# Nanobody substitutions against an archaeal sugar-phosphate isomerase

The target was an archaeal RpiB/LacA/LacB family sugar-phosphate isomerase.

Target sequence: MKKTIYLGFDHGAFQVRGFVRRYLGEKQVAYKDFSKEKLDPSDDYPDAVVPAAKAAAKDGSFAIVGCSSGTGSSIAANKVKGIRAAPLHDETLVYLARLHNDLNCLALRGMIFSSDIQMQTAGSYINLLSIKHTSVTEQEVRKLVKVFLETEFEGGRHQKRIEKIE

Starting nanobody, numbered sequentially along the chain: QVQLVESGGGLVQPGGSLRLSCVASGFTVSSHAMNWFRQAPGKEREFVAGVTRRGGKTYYADSVKGRFTVSRDDAKNTVYLQMNSLKPEDTGVYYCKRERGFFVPALWGQGTQVTVSS

Folding the sequences together gives this model.
Amino acid sequence: MKKTIYLGFDHGAFQVRGFVRRYLGEKQVAYKDFSKEKLDPSDDYPDAVVPAAKAAAKDGSFAIVGCSSGTGSSIAANKVKGIRAAPLHDETLVYLARLHNDLNCLALRGMIFSSDIQMQTAGSYINLLSIKHTSVTEQEVRKLVKVFLETEFEGGRHQKRIEKIE
Amino acid sequence: QVQLVESGGGLVQPGGSLRLSCVASGFTVSSHAMNWFRQAPGKEREFVAGVTRRGGKTYYADSVKGRFTVSRDDAKNTVYLQMNSLKPEDTGVYYCKRERGFFVPALWGQGTQVTVSS
Repeated sequence: MKKTIYLGFDHGAFQVRGFVRRYLGEKQVAYKDFSKEKLDPSDDYPDAVVPAAKAAAKDGSFAIVGCSSGTGSSIAANKVKGIRAAPLHDETLVYLARLHNDLNCLALRGMIFSSDIQMQTAGSYINLLSIKHTSVTEQEVRKLVKVFLETEFEGGRHQKRIEKIE
Repeated sequence: QVQLVESGGGLVQPGGSLRLSCVASGFTVSSHAMNWFRQAPGKEREFVAGVTRRGGKTYYADSVKGRFTVSRDDAKNTVYLQMNSLKPEDTGVYYCKRERGFFVPALWGQGTQVTVSS
């Protein structure tokens, strides 16, 4: 049986929404998109993310969500019972999250943020001189989505741990 | 038609051995993580042993380590569970499972009864 994947993106990840929709179309994966149809710079990520996560939980399927950093989308999605979301930008972490954690909601970033090295040392920030951002490439998004959809849960000892979260 | 069929269960005395088979139809077992679970009466299903698709790595619940061995025979499209030194606590219905992914729904077999008693 073919599953439907559920999408929810705000303006900060609107370009990434397009990359995901193109990839899913090429792979003939059915999807339902709760994002605004047109770019709306004032939209709020929970309004797209939460319905997508709820639909995925109800359907026993997956969601792909996003905002500027992916952090807020992951937080909002995790409030939905049955959803295990993480904001992941590294294909190895997506693989491990699927393999070990049965991740069912991938939160993508729409932007890559950077600052100078001093502001990142030891995870502490004293003064931020500037925060810069660049666009996420379509190639990066396609790689993450591919791993997310193609990696099976390993099960085994991990099943009991997942059940404790629910 | 996609299915898993377990066999090889039965009644055995403590200390005895059984070999369970899980035959797959409609898909290739080596392409998926395959796990064995068991369910004692009145209890939830619990993990017993499994084999990964990647490299065929095996892993076991603590309660069965050293006594049970999981293996896979690609030519017969079958997963095995060799159970040695059986204890009454091993009694239950044993299920084979193909693990889940977006494209591949989880699949359970019907189960095979294992009873360990004097």

All structures and outcomes here come from computed models of the interface, not from measurements.

## F103Q

Binder F103, in CDR3, lay against target V29 and L149. The predicted outcome of F103Q was a large loss of binding relative to the starting design, the initial reference. The variant could not be placed reliably on the target. A polar amide was probably a poor substitute for a phenyl ring beside these aliphatic side chains.

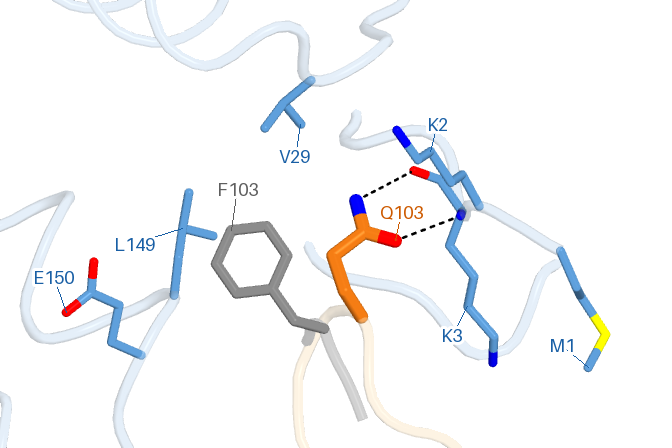
F103Q near target K3, V29, L149 and E150, with the old side chain gray, the new one orange and target residues blue. Only one of the repeated predictions is pictured each time, with dashes for its possible hydrogen bonds; the discussion ignores those that don't recur across predictions.

## F102V

Binder F102, also in CDR3, nestled among target K3, I5, V29, F62 and L149. The F102V variant was expected to bind far more weakly than the reference. Its placement was uncertain. Valine kept the hydrophobic character but was probably too short to span this largely nonpolar patch.

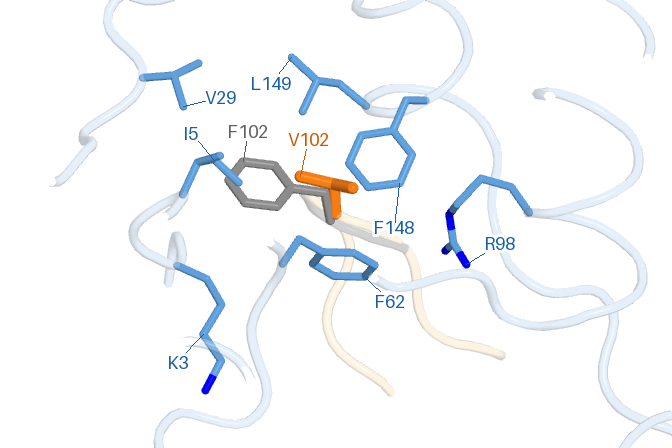
F102V with target K3, I5, V29, F62 and L149.

## E99A and R100Q

In CDR3, binder E99 rested against target F153, E154 and G155. Binder R100 formed a salt bridge with target D102, hydrogen-bonded to Q159, and held F153 through both packing and a backbone-to-backbone hydrogen bond. Carrying E99A and R100Q, the binder formed a much weaker predicted interaction than the reference. No dependable binding mode emerged. Lost packing at binder 99 or lost charge at 100 could have contributed, but the pair did not separate them.

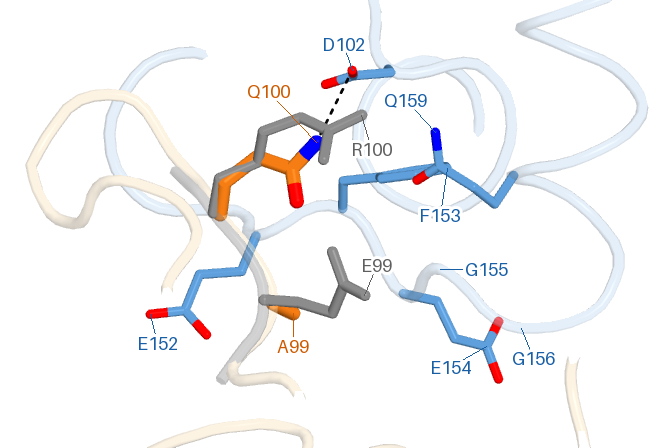
E99A and R100Q with target D102, F153, E154, G155 and Q159.

## E99L and F102A

Binder E99 bordered the target's F153–G155 loop segment, and binder F102 covered the patch around I5 and F62. With E99L and F102A included, the binder was predicted to underperform the reference badly. Its position on the target was unresolved. Removing the ring was a plausible cause, given F102V, although the leucine's share was unknown.

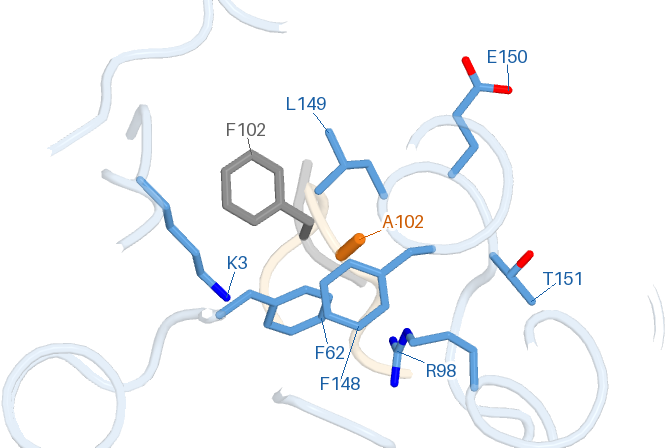
F102A, laid onto the earlier design's pose, with target K3, F62, F148 and L149.

## F102L

The ring of binder F102 touched target I5, V29, F62 and L149, along with K3. Computed binding by the F102L variant trailed that of the reference by a wide margin. The model gave no trustworthy arrangement of the complex. Even a sizeable aliphatic group fell short, suggesting that the patch needed the broad, flat shape of a ring.

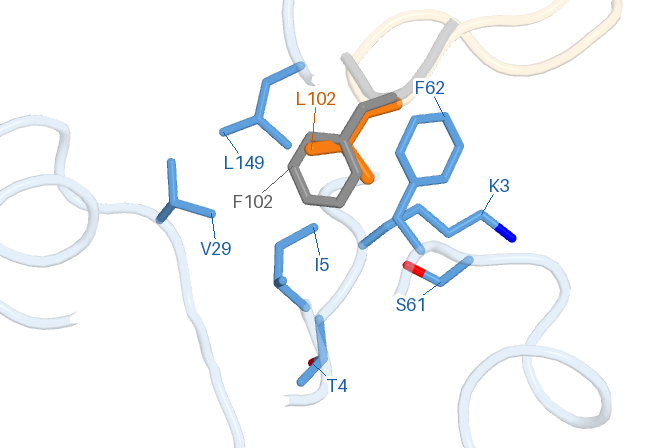
F102L with target K3, I5, V29, F62 and L149.

## H32K

Binder H32, in CDR1, touched target E152 and hydrogen-bonded to it. The H32K substitution was neutral with respect to predicted affinity and was not kept. Lysine stayed against E152 and formed a salt bridge with it. One polar interaction had apparently been exchanged for another of similar worth.

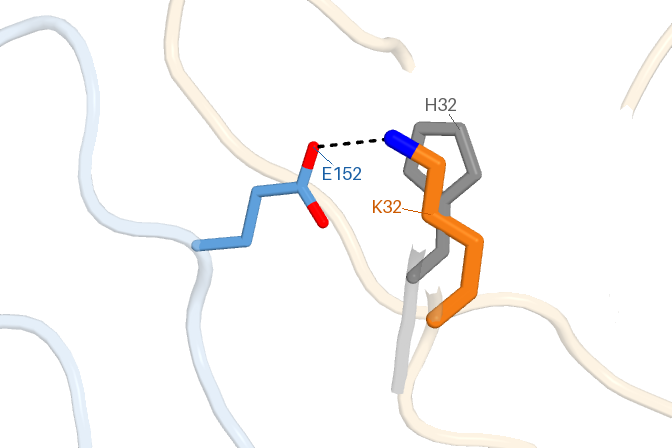
H32K with target E152.

## E99M and F103Y

Binder E99 lay along target F153, E154 and G155, while binder F103 met V29 and L149. The predicted outcome of E99M with F103Y was a loss of binding. The variant lacked a well-defined orientation on the target. Tyrosine's hydroxyl may have been awkward beside nonpolar residues, but its effect could not be separated from the methionine's.

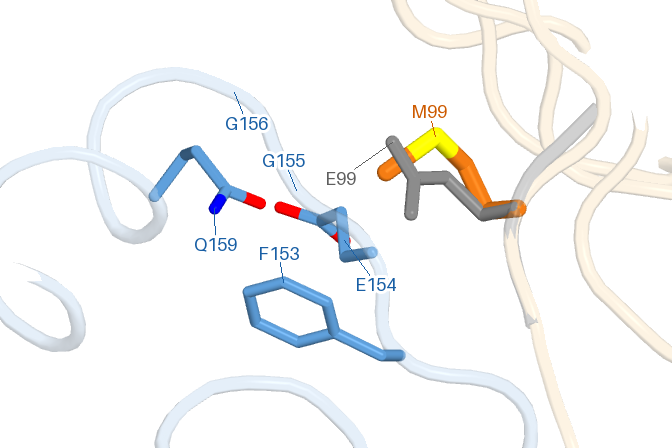
E99M with target F153, E154, G155, G156 and Q159.

## R54E and F102K

Binder R54, in CDR2, had no lasting partner on the target, whereas binder F102 sat in the hydrophobic patch beside target K3. The variant with R54E and F102K was expected to bind far more weakly than the reference. It could not be positioned with confidence. A positive charge among nonpolar residues and near another lysine was the likelier problem, though neither substitution was isolated.

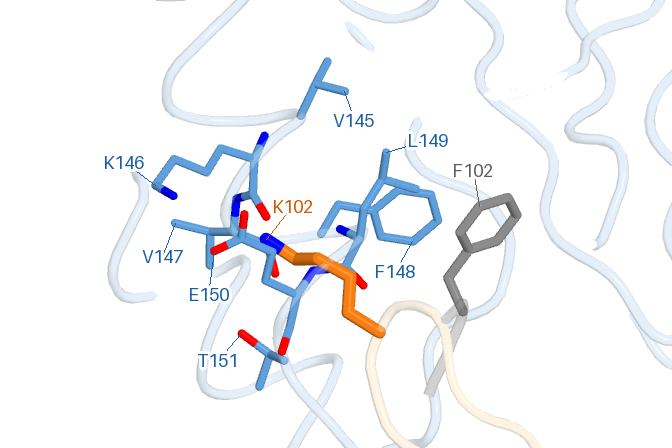
F102K, laid onto the earlier design's pose, with target V147, F148, L149 and E150.

## R54F

Binder R54 made no persistent contact with the target. Carrying R54F, the binder formed a modelled interaction that matched the reference, which was retained. Phenylalanine found no regular partner either, so this CDR2 position probably lay outside the working interface.

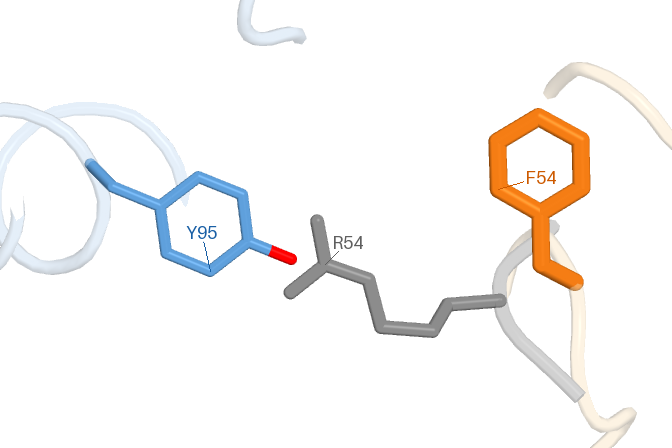
R54F with target Y95.

## R100Q and P105W

Binder R100 engaged target D102, F153 and Q159, while binder P105, later in CDR3, had no consistent target contact. With R100Q and P105W included, the binder was predicted to outbind the reference, and it became the new reference.

Q100 replaced the salt bridge to target D102 with a hydrogen bond and kept the backbone pairing with F153. It lost the bond to Q159 but bonded to K3 and, through a backbone interaction, to R98. W105 lay against target K3 and G60 and hydrogen-bonded to the backbone of M1. Binder G101 and V104 also gained backbone hydrogen bonds with target K3.

The large indole and the removal of proline's constraint may have settled CDR3 against the target's N-terminus. Neither substitution could take sole credit, but a positive charge at binder 100 was evidently dispensable in this setting.

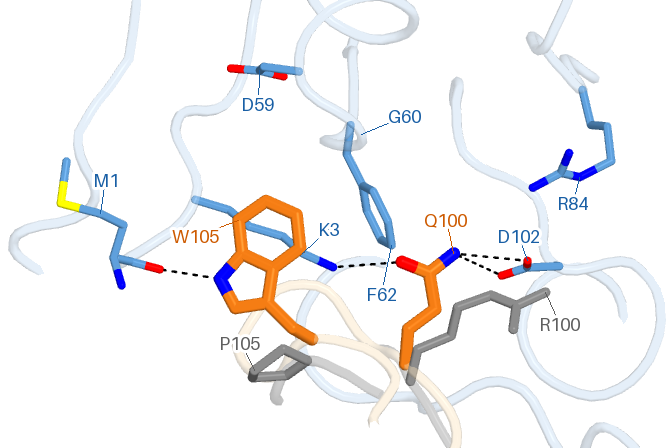
R100Q and P105W with target M1, K3, G60 and D102.

## T52H and F102L

Binder T52, in CDR2, touched target E154, and binder F102 now contacted target T4 as well as its earlier partners. Predicted binding with T52H and F102L fell far below that of the reference. No reliable complex was obtained. F102L had already been costly alone and could have accounted for this, leaving the histidine's effect unknown.

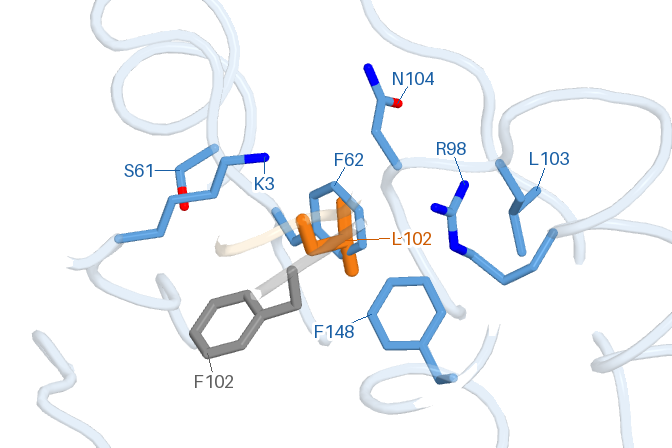
F102L, laid onto the earlier design's pose, with target K3, S61, F62 and R98.

## E99V and V104T

Binder E99 still lined target F153–G155. Binder V104, in CDR3, touched target E152 and made a backbone hydrogen bond with K3. Together, E99V and V104T sharply reduced predicted affinity. The binding geometry was uncertain. Branching close to the backbone at 99 or a new hydroxyl at 104 might have disturbed CDR3, but the contacts did not establish a cause.

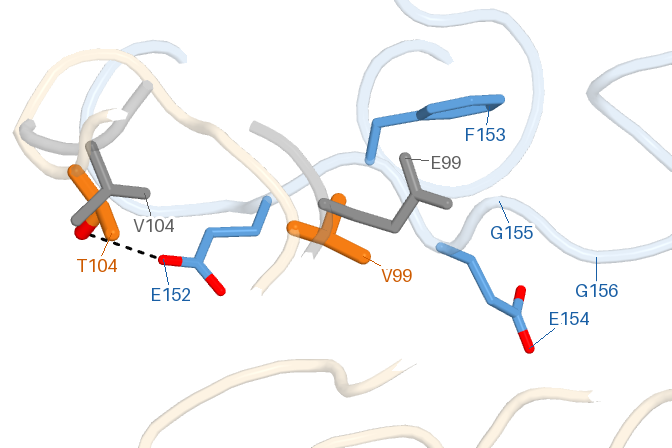
E99V and V104T with target E152, F153, E154 and G155.

## Y59F

Binder Y59, in CDR2, leaned against target E154. The computed outcome of Y59F was no real change in binding, and tyrosine was retained. Phenylalanine preserved the contact with E154, suggesting that the hydroxyl added little in this design.

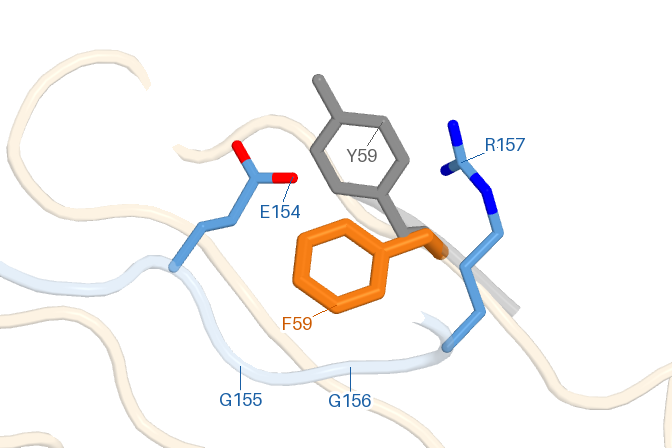
Y59F with target E154, G155, G156 and R157.

## F103G

In the current reference, binder F103 touched target V29, L149 and E150. The F103G variant was expected to show much weaker binding. The model could not settle on a placement. Glycine removed the nonpolar surface and probably loosened CDR3, consistent with the need for a hydrophobic ring suggested by F103Q.

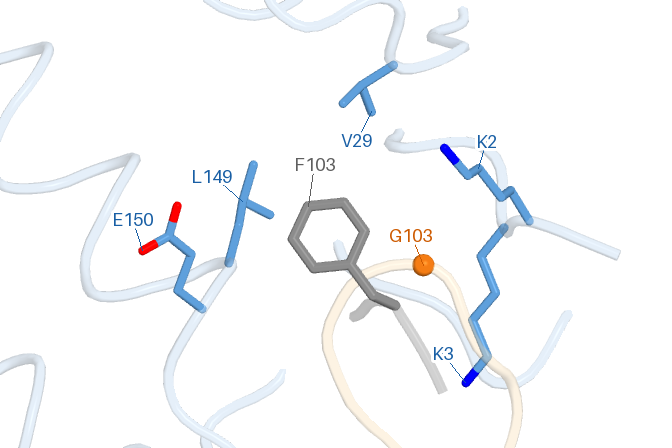
F103G with target K3, V29, L149 and E150.

## A33H

Binder A33, in CDR1, touched only target E154. Carrying A33H, the binder formed a stronger predicted interaction than the reference and replaced it. Histidine kept the E154 contact and reached target L99 and E152, although binder Y59 lost its contact with E154. The imidazole probably filled space that alanine had left empty, with a polarity suited to the neighbouring glutamates.

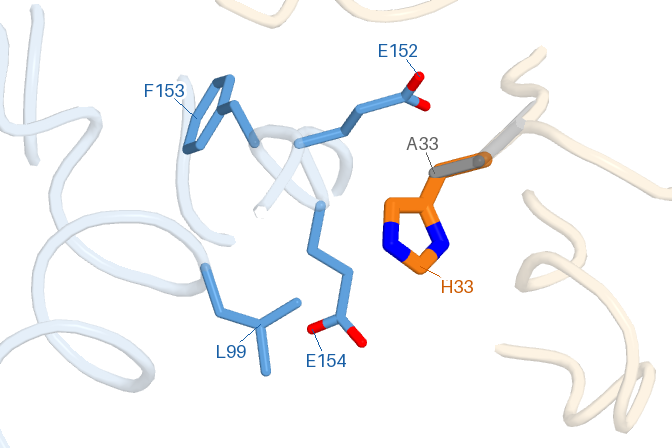
A33H with target L99, E152, F153 and E154.

## V104N

In this reference, binder V104 rested against target E152. With V104N included, the binder was predicted to track the reference closely, so valine stayed. N104 gave up that packing and made a backbone hydrogen bond with target K3, while binder H33 gained one with E152. Binder Q100 lost its bond to K3, and binder F103 its contact with V29. These changes apparently cancelled, suggesting that position 104 could tolerate some polarity.

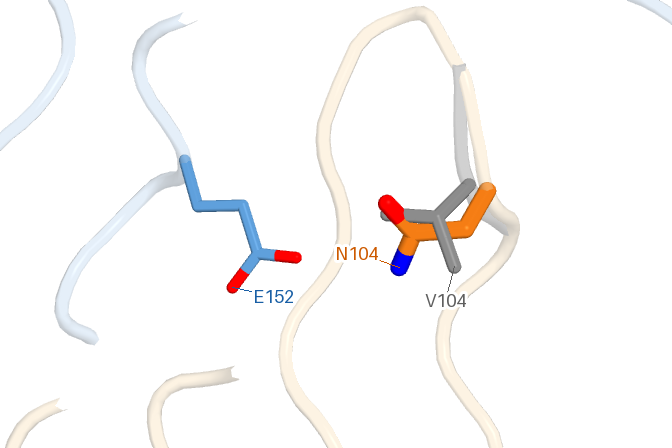
V104N with target E152.

## K57R and E99M

Binder K57, in CDR2, had no stable target partner, and binder E99 lay against target F153, E154 and G155. Modelled binding with K57R and E99M surpassed that of the reference, and both were carried forward.

R57 formed a salt bridge with target E154. M99 kept the contacts with F153 and E154 but not G155. Binder N35 and Y59 gained hydrogen bonds to the backbone of target G156 and E154, respectively, and binder H33 gained a backbone hydrogen bond with E152. Binder F47 lost contact with target R157, and binder Q100 lost its bond to K3.

Adding arginine's reach while removing a nearby negative charge probably suited this acidic loop, though the contributions were not separable. The result also pointed to F103Y as the liability in the earlier E99M pair, with the caveat that the background had changed.

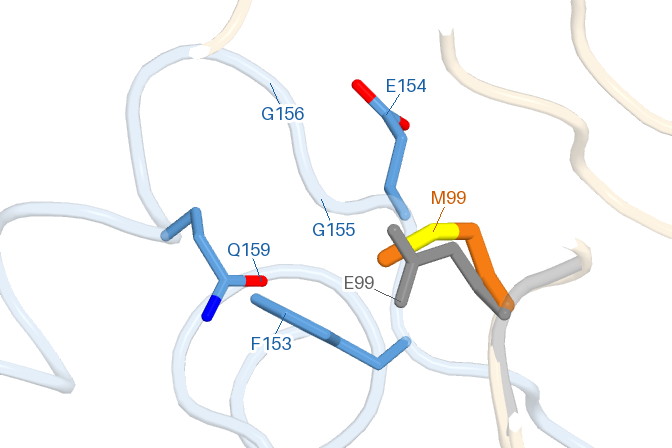
E99M with target F153, E154, G155, G156 and Q159.

## N35T and F102S

Binder N35, beside H33 in CDR1, hydrogen-bonded to the backbone of target E154 and G156. Binder F102 covered the hydrophobic patch and made a backbone hydrogen bond with target K3. Together, N35T and F102S greatly reduced predicted affinity. The variant had no convincing placement. Serine could not supply the ring's nonpolar surface, and threonine may have been too short for asparagine's bonds, so either could have contributed.

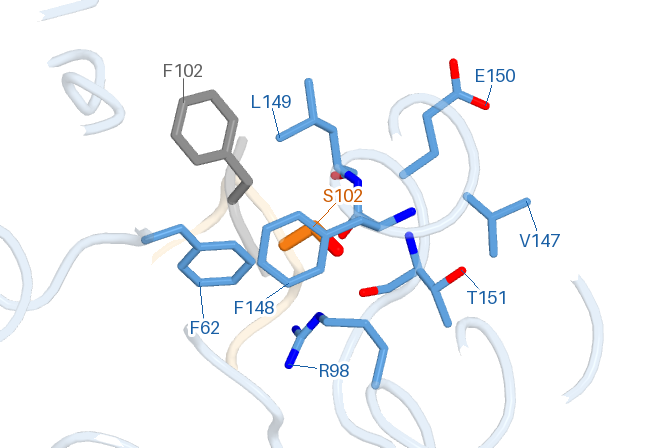
F102S, laid onto the earlier design's pose, with target F62, F148, L149 and E150.

## The final design

The best design carried A33H, K57R, E99M, R100Q and P105W. It was predicted to bind far better than the start, with a confidently modelled interface.

Final sequence: QVQLVESGGGLVQPGGSLRLSCVASGFTVSSHHMNWFRQAPGKEREFVAGVTRRGGRTYYADSVKGRFTVSRDDAKNTVYLQMNSLKPEDTGVYYCKRMQGFFVWALWGQGTQVTVSS

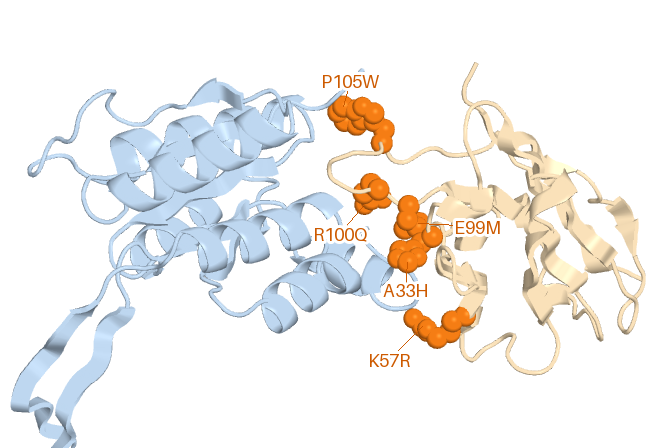
The whole final complex, with the target pale blue, the binder pale orange and side chains that differ from the start as orange spheres.

## What the target wanted from a binder

The predictions favored phenylalanine at binder 102 and 103, covering the hydrophobic patch of target I5, V29, F62 and L149. Every variant that replaced either ring fared worse, so smaller, aliphatic or polar replacements were best avoided. Nearby, the models favored W105 together with Q100, extending the interface to target M1, K3 and G60 while keeping the bonds to D102 and F153.

Along the target's acidic E152–G156 loop, the predictions favored histidine at binder 33 and the combination of cationic R57 with uncharged M99. Binder H32 and R53 supplied polar partners for target E152, and binder N35 and Y59 bonded to the loop's backbone. Alanine, leucine and valine at binder 99 appeared only in losing pairs, so their individual costs remained unknown. H32K, R54F, Y59F and V104N were tolerated without predicted benefit. Overall, the models favored preserving the aromatic pair while adding shape and charge complementarity around it.